# Designing a minibinder against a class III ribonucleotide reductase

How do you grip a protein surface built largely from loops? This site mixes greasy side chains with exposed backbone and scattered charges, so a binder has to cover the nonpolar parts without leaving polar groups stranded. The target is a class III ribonucleotide reductase sequence from Halorhodospira halochloris, possibly a single domain.

Target: MSAQVLRVGGMTPCSTVDFPDALAAVIYCQGCPWRCHYCHNPELLPARGENQLDWADLLAWLRRRQGLLDAVVFSGGEPTMQPGIVGAVKAVRNLGFKVGLHTAGSYPQRLQEVLAWVDWVAMDIKGEWADYPEVTGVANSAEKARESVEAVKASGVAYELRVLEGVG

Starting binder: MRELSPETRNLAIRLIILIQDMRDNPRFFYRGFNGPSASEEEYQEYLAEMIKEMVEFLERVIERDLEQ

The two are predicted to dock like this:
Amino acid sequence: MSAQVLRVGGMTPCSTVDFPDALAAVIYCQGCPWRCHYCHNPELLPARGENQLDWADLLAWLRRRQGLLDAVVFSGGEPTMQPGIVGAVKAVRNLGFKVGLHTAGSYPQRLQEVLAWVDWVAMDIKGEWADYPEVTGVANSAEKARESVEAVKASGVAYELRVLEGVG
Amino acid sequence: MRELSPETRNLAIRLIILIQDMRDNPRFFYRGFNGPSASEEEYQEYLAEMIKEMVEFLERVIERDLEQ
């Protein structure tokens, strides 16, 4: 996959609930390494999707909403799956927006790198660590999630750990 | 009746502009419903729910202002 261009499978043009106390656009990144049965966005699971949004057009769209929106949140599948996520976050910050991140913590090293540029992060906790392989369909997912929780806590970035309904 | 704070008036203006933008530019950049795959009915319900959330948010902010 190209490391240069963020793959975007969708967007919410304005949200009141995805970044604390802010009007935020939400960018839904394509691709996720996990296969959780509670996934709200199953069309974003494949690494490539049919109805992708052009990143340059999205940036132009955001530029025209400077002063109207306060923040941009990267969500989707798993934003840290994409090597282009750090560059994308920086581009949005250069437009003057605060940046939020929604992550399941699948890639702790890239998460640690991107957290340097993020103003707020929500990390999903899929339940008890012992249950992670069953919930996510991935054997080492608990190890990755634990490492990611530590990265978030150590980052100094404002954060929320979100335990999903029905899984504890 | 008390006056709204400058921050709340600014928010109201911004929300009106954003709502008009979403209504004037249907199917542009929306989550999981990426135009081609969603029915017109699905898109309109999605848009109505999003606008409802924005209006409710503004109402809460206005109520908070008037209580102060």
């Amino acid at each position: 996959m190209s490391a240069q261009v963020l793959r975007v499978g969708g967007m919410t043009p304005c949200s009141t609930v995805d970044f604390p106390d802010a009007l935020a656009a939400v960018i839904y990144c394509q691709g996720c390494p996990w296969r959780c049965h509670y996934c709200h966005n199953p069309e974003l699971l494949p690494a490539r999707g049919e109805n992708q949004l052009d990143w340059a057009d999205l940036l132009a769209w955001l530029r025209r909403r400077q002063g109207l929106l306060d923040a941009v949140v990267f969500s989707g599948g798993e934003p840290t799956m994409q090597p282009g996520i750090v560059g994308a976050v920086k581009a949005v910050r250069n437009l003057g927006f605060k940046v939020g991140l929604h992550t399941a913590g699948s890639y702790p090293q890239r998460l640690q790198e991107v957290l340097a540029w993020v103003d707020w992060v929500a990390m999903d906790i899929k339940g008890e660590w012992a249950d992670y392989p069953e919930v996510t369909g991935v054997a080492n997912s608990a190890e990755k999630a634990r490492e990611s929780v530590e990265a978030v806590k150590a980052s100094g970035v404002a954060y929320e750990l979100r335990v999903l309904e029905g899984v504890g | 009746m008390r006056e709204l704070s400058p921050e709340t008036r600014n928010l109201a203006i911004r929300l009106i502009i954003l709502i008009q933008d979403m209504r004037d530019n249907p199917r542009f950049f929306y989550r999981g419903f990426n135009g081609p795959s969603a029915s017109e009915e699905e898109y309109q319900e999605y848009l109505a729910e999003m606008i409802k959330e924005m209006v409710e948010f503004l109402e809460r902010v206005i109520e908070r202002d008037l209580e102060q």

The binder has 68 residues and meets the target with two helices and the long loop between them. All structures and binding effects here are model predictions, and experiments might show something different. Each variant is compared with the baseline, meaning the best design so far. Replacements are always in the binder.

1. The variant has R to G at position 31, where the loop arginine rests against the target's Y28. It shows essentially unchanged predicted binding, and the baseline stays. G31 only grazes the target's G10 and M11, so the arginine's contact probably adds little.

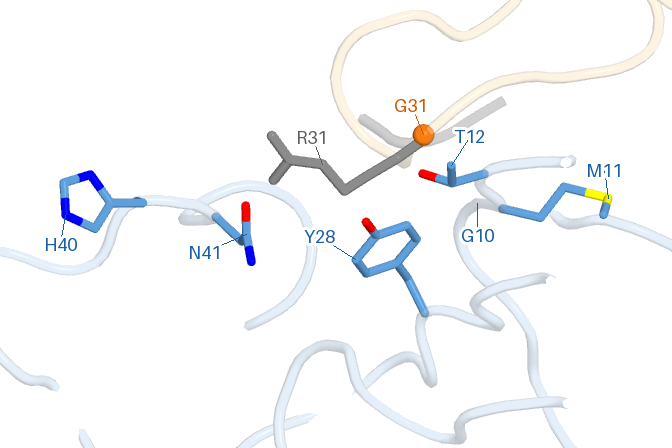
R to G at position 31 near the target's G10, M11 and Y28, with the old side chain gray, the new one orange and target residues blue. Each close-up shows one of several predicted models, with close polar atoms joined by dashes; the discussion ignores those that don't recur across predictions.

2. Next is R to K at position 14, in the first helix. R14 lies against the target's L68, hydrogen bonds to its backbone and forms a salt bridge with D70. The modelled interface binds worse, so arginine stays. Lysine keeps the packing and salt bridge but loses the backbone bond. Charge alone seems insufficient, perhaps because arginine's broad guanidinium group can reach several partners at once.

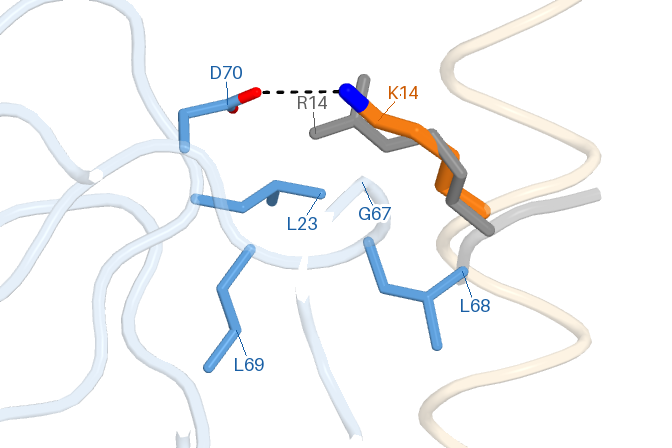
R to K at position 14, with the target's G67, L68 and D70.

3. This variant pairs G to P at position 32 with F to P at position 33. G32 brushes the target's E43, and F33 has no lasting partner. The predicted interaction is about the same, and neither replacement is kept. P32 skims the target's H40 and N41, P33 stays clear, and the binder's F29 picks up the target's P13. At this stage the loop seems to have little to lose at these positions.

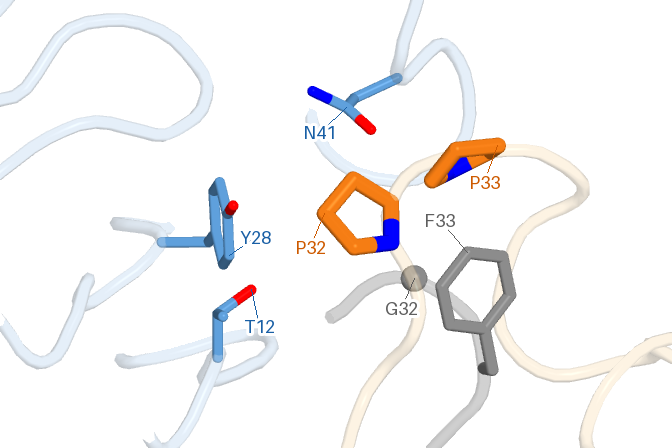
G to P at position 32 and F to P at position 33, with the target's T12, Y28 and N41.

4. Here L to A at position 18 comes with Y to K at position 46. L18 sits against the target's L68 and L69, while Y46 hydrogen bonds to its T12. The pair seems to hurt predicted binding and is dropped. A18 touches the target's C14 instead of the leucines, and K46 finds no regular partner. Either the lost hydrophobic packing or the lost tyrosine could be responsible.

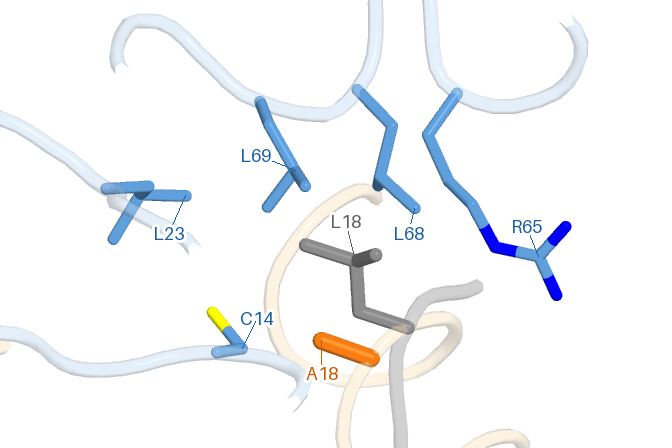
L to A at position 18, with the target's C14, L68 and L69.

5. The replacement is R to E at position 14, the arginine that engages the target's L68 and D70. This variant shows far poorer predicted binding and is discarded. It cannot be placed reliably on the target, so there are no new contacts to read. A carboxylate would plausibly repel D70, and it cannot donate the backbone hydrogen bond.

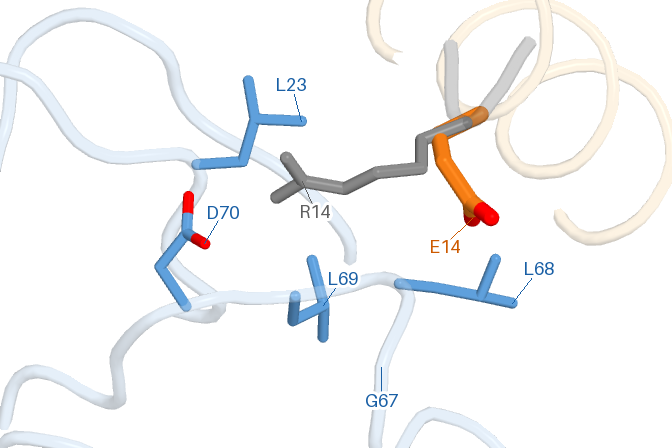
R to E at position 14, laid onto the earlier design's pose beside the target's L68 and D70.

6. This variant combines F to L at position 28, Y to M at position 30 and P to L at position 36. F28 and Y30 lightly touch the target's W61 and M11 respectively, and P36 rests on its N51. The computed interface binds worse, and the baseline holds. L28 and M30 sit more firmly against those same partners, while L36 only grazes G9 and N51. Losing proline's rigidity may outweigh the added packing, but the three effects cannot be separated.

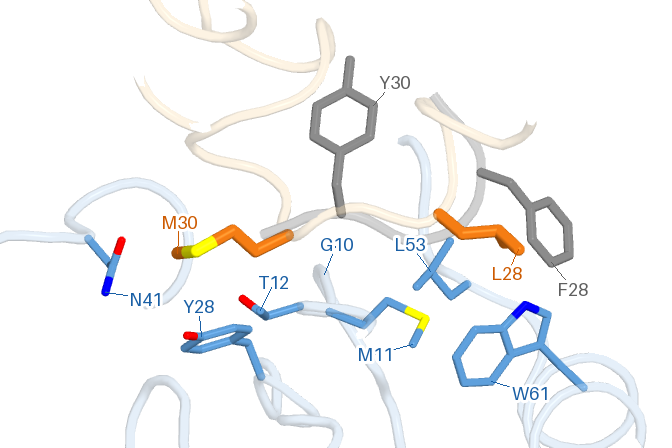
Y to M at position 30 and F to L at position 28, with the target's M11 and W61.

7. Now come F to P at position 33, N to S at position 34 and M to I at position 50. F33 and N34 have no consistent partners, and M50, in the second helix, leans on the target's P13. The predicted interaction benefits, and all three enter the baseline. P33 remains free, S34 brushes the target's E43, and I50 settles against C14 and S15. The binder's R14 adds a backbone bond to the target's G67, and Y46 now lies over T12 and P13. Branched isoleucine may seat the helix better, though the loop replacements could matter as much.

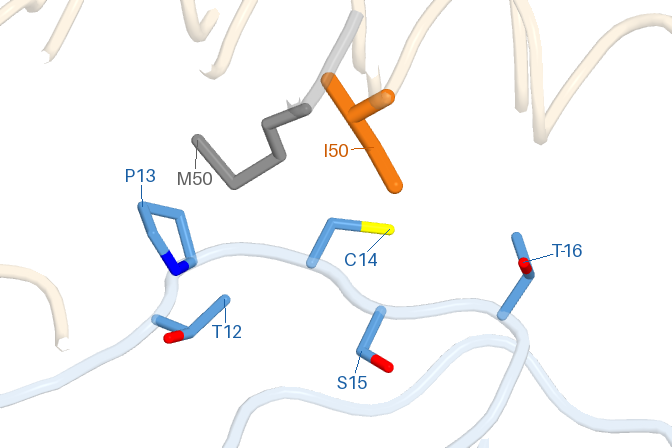
M to I at position 50, with the target's P13, C14 and S15.

8. This variant has R to Y at position 14, Y to N at position 30 and I to H at position 50. R14 holds the target's G67, L68 and D70, Y30 skims M11 through P13, and I50 contacts C14 and S15. The set seems to hurt predicted binding badly and is rejected. No dependable bound arrangement emerges. Losing the arginine is a likely cause, although the other replacements may contribute.

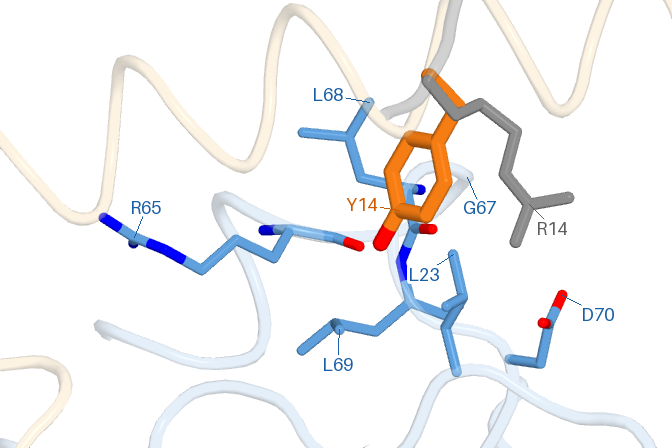
R to Y at position 14, laid onto the earlier design's pose near the target's G67, L68 and D70.

9. Here the replacements are R to G at position 14, S to T at position 37 and Y to F at position 46. R14 has the same partners as before, and S37 grazes the target's N51. Y46 covers its T12 and P13 and hydrogen bonds to the C14 backbone. The variant shows far poorer predicted binding and is not kept. Its placement is too uncertain to interpret. Glycine removes the arginine's bonds and may weaken the helix, while phenylalanine lacks tyrosine's hydroxyl, so the blame cannot be assigned.

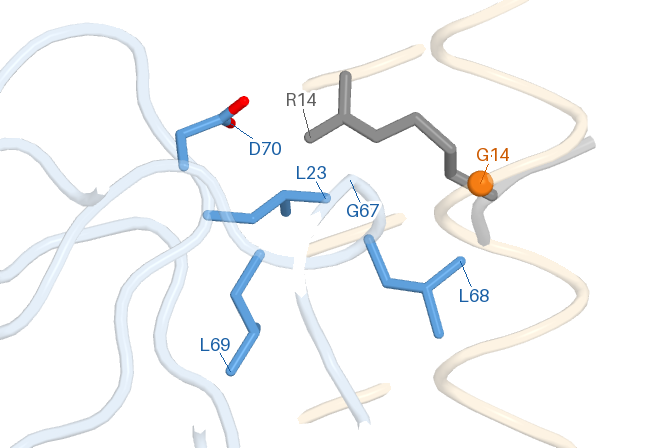
R to G at position 14, laid onto the earlier design's pose near the target's G67, L68 and D70.

10. The variant has R to P at position 31, where arginine now only brushes the target's M11 and Y28. The modelled interface binds worse, so the baseline stays. P31 meets the target's T12, but the binder's F29 loses both its backbone bond with M11 and its contact with L53, and Y46 slips off T12. In this setting proline seems to disturb its neighbors.

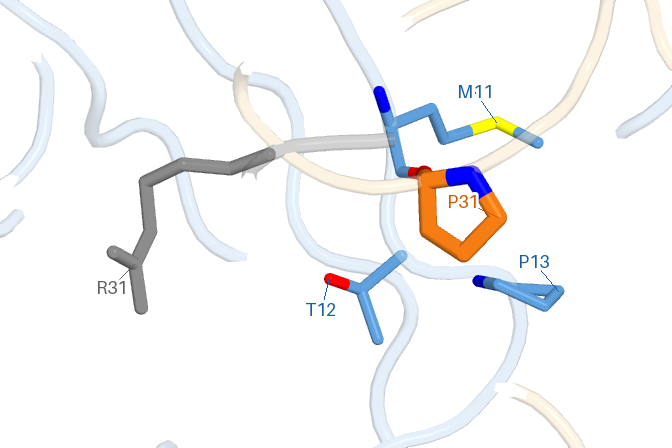
R to P at position 31, with the old binder laid onto the new pose by the target's M11, T12 and P13.

11. This time R to P at position 31 comes with V to H at position 61. R31 lightly touches the target's M11 and Y28, and V61, in the second helix, has no stable partner. The predicted interaction benefits, and both join the baseline. H61 hydrogen bonds to the target's D21 and P31 rests on its Y28. The binder's P36 regains the target's N51, though F29 again loses its backbone bond. Only the histidine separates this variant from the previous one, so it appears to tip the balance, perhaps by giving the carboxylate a partner that valine cannot provide.

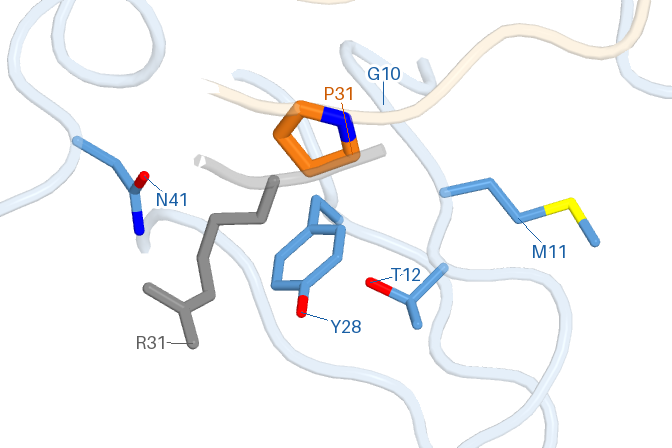
R to P at position 31, with the target's G10, M11 and Y28.

12. Next is Y to P at position 30, where tyrosine lies against the target's M11. The replacement seems to help predicted binding and is carried forward. P30 itself only skims the target's G10 and M11. However, the binder's F28 gains T12 and P13, and F29 recovers its backbone bond with M11. Proline probably works indirectly, holding the loop in a shape that presents its neighbors well.

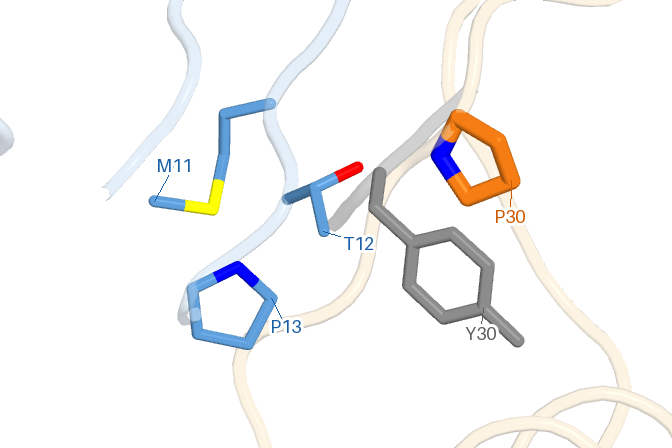
Y to P at position 30, with the target's M11, T12 and P13.

13. The replacement is Y to Q at position 46, whose ring covers the target's T12 and P13 while the residue bonds to the C14 backbone. The variant shows far poorer predicted binding, and tyrosine stays. Q46 makes no persistent contact. In the binder's loop, R27 loses the target's M11 and W61, and F28 loses T12. Like lysine earlier, flexible glutamine seems unable to stand in for a flat ring with a polar tip.

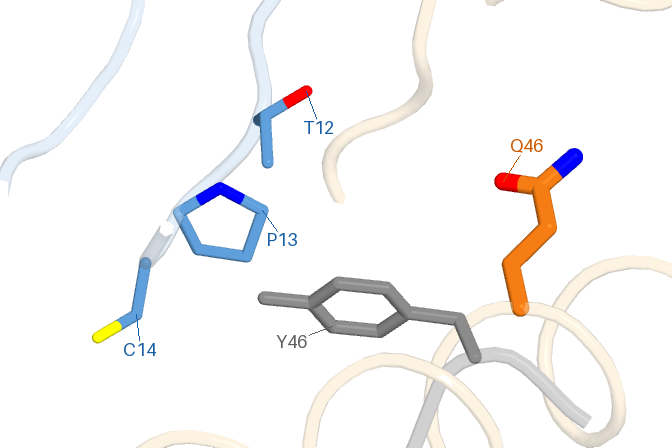
Y to Q at position 46, with the target's T12, P13 and C14.

14. This variant has G to P at position 32, where the glycine backbone now hydrogen bonds to the target's E43. The computed interface binds far worse, and glycine is retained. P32 presses against the target's N41 and E43 without that bond, and the binder's R27 and F28 lose partners. Proline has no backbone NH and allows few conformations. It was tolerated in variant 3, before this bond existed, so its cost likely depends on the surrounding loop.

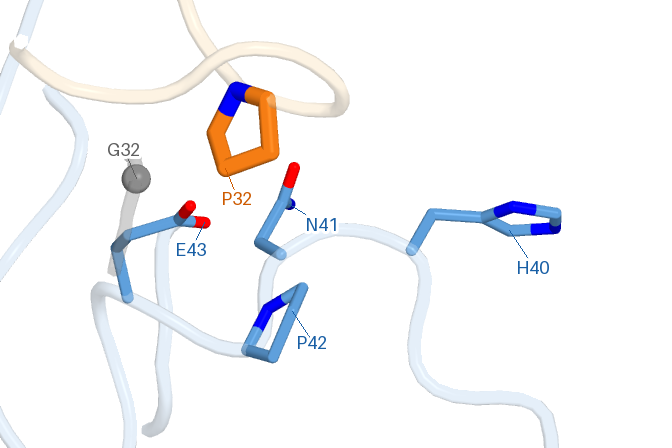
G to P at position 32, with the old binder laid onto the new pose by the target's N41 and E43.

15. Here F to L at position 28 joins S to M at position 34 and I to R at position 50. F28 contacts the target's T12 and P13, S34 makes a backbone hydrogen bond to N51, and I50 sits on C14 and S15. The predicted interaction suffers greatly, and none is kept. The binder moves on the target: L28 meets M11, M34 grazes E43, and R50 only skims T12 and C14. Several useful contacts vanish together, so no single cause stands out.

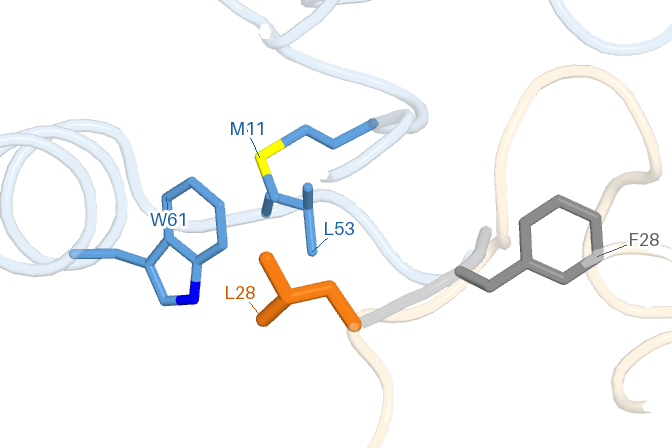
F to L at position 28, with the old binder laid onto the new pose by the target's M11, L53 and W61.

16. The variant combines F to M at position 29, G to P at position 32 and G to N at position 35. F29 lies against the target's M11 and L53 and bonds backbone to backbone with M11. G32 bonds to E43, and G35 brushes E50 and N51. The combination seems to hurt predicted binding severely and is set aside. The binder sits differently, with M29 on the target's P13, P32 out of contact and N35 grazing E43. P32 is costly alone, so this says little about the other two.

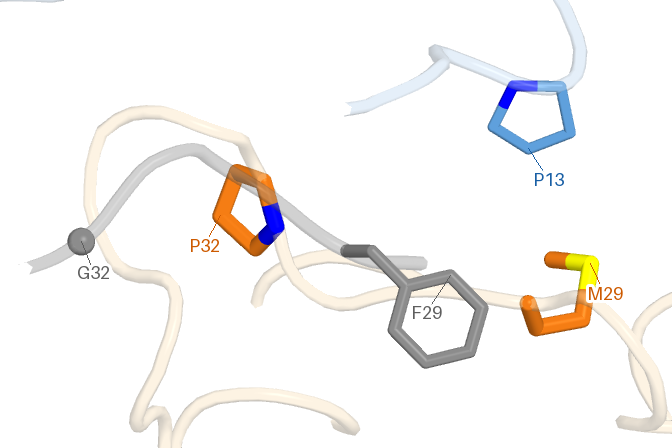
F to M at position 29 and G to P at position 32, with the old binder laid onto the new pose by the target's P13.

17. Now G to P at position 32 is paired with Y to Q at position 46. G32 bonds to the target's E43, and Y46 engages T12, P13 and C14. This variant shows far poorer predicted binding, leaving the baseline in place. The binder is displaced, P32 lands on the target's Y28, and Q46 has no regular partner. Each replacement is damaging alone, and neither appears to compensate for the other.

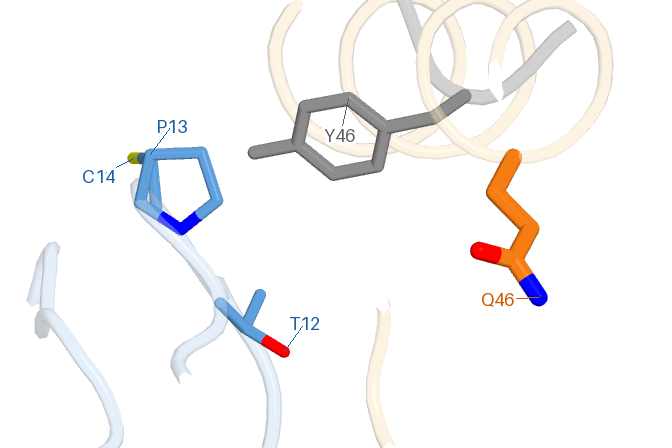
Y to Q at position 46, with the target's T12, P13 and C14.

18. This variant has G to P at position 32, A to P at position 38 and E to A at position 67. Of the old residues, only G32 holds the target, through E43. The modelled interface binds far worse, and the baseline stands. The binder repositions with P32 against the target's Y28, while P38 and A67 stay away from the interface. P32 is probably enough to explain the result.

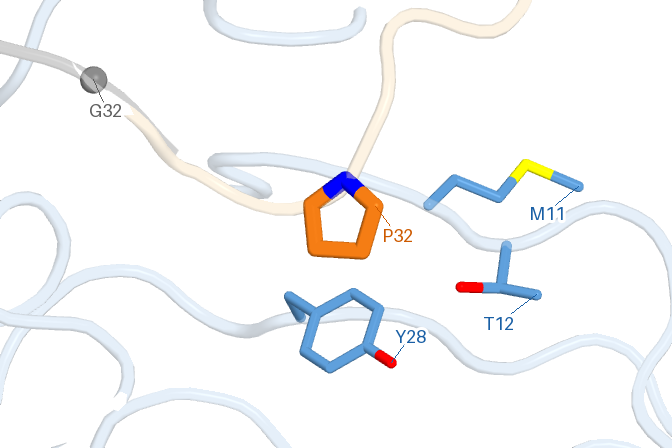
G to P at position 32, with the old binder laid onto the new pose by the target's M11, T12 and Y28.

The best design overall is variant 12, which carries P30, P31, P33, S34, I50 and H61. It is predicted to bind far better than the starting binder, with a confidently modelled interface.

Final binder: MRELSPETRNLAIRLIILIQDMRDNPRFFPPGPSGPSASEEEYQEYLAEIIKEMVEFLERHIERDLEQ

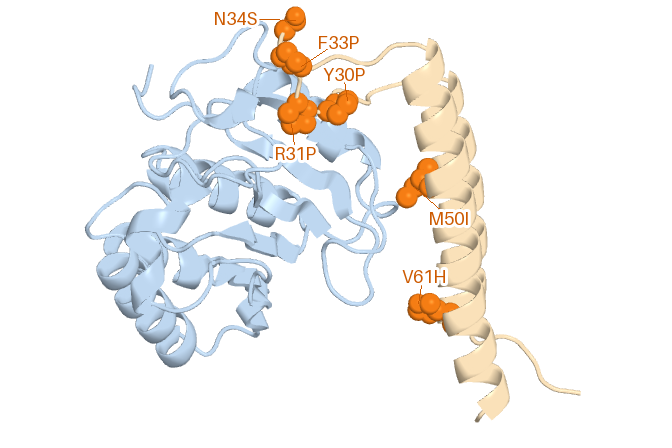
The final complex, with the target pale blue, the binder pale orange and side chains that differ from the start as orange spheres.

So what does this target want? On the binder's first helix, the predictions favor arginine at position 14, which reaches the target's D70 and the backbone of G67 and L68. Every variant without it fares worse, even the one with lysine. Nearby, the binder's L11, L15, I17 and L18 cover the target's L23, L68 and L69, and the binder's D21 pairs with the target's R65. Those contacts persist from start to finish, though none is tested alone.

On the second helix, the predictions favor tyrosine at position 46, over the target's T12 to C14. Isoleucine fits at position 50, though it arrives with other replacements, and the binder's M54 and F57 extend the nonpolar face. A hydrogen bond donor near the target's D21 also looks useful. H61 supplies one when introduced, although in the final model the binder's R64 makes the polar contact there.

In the loop, the predictions favor proline at position 30 and glycine at position 32, with F28 and F29 lying against the target's M11 to P13. Proline at position 31 pays off only in the company of H61. The things to avoid are removing or reversing the charge at position 14, trading Y46 for a flexible polar side chain, and putting proline at position 32 once its backbone bonds to the target.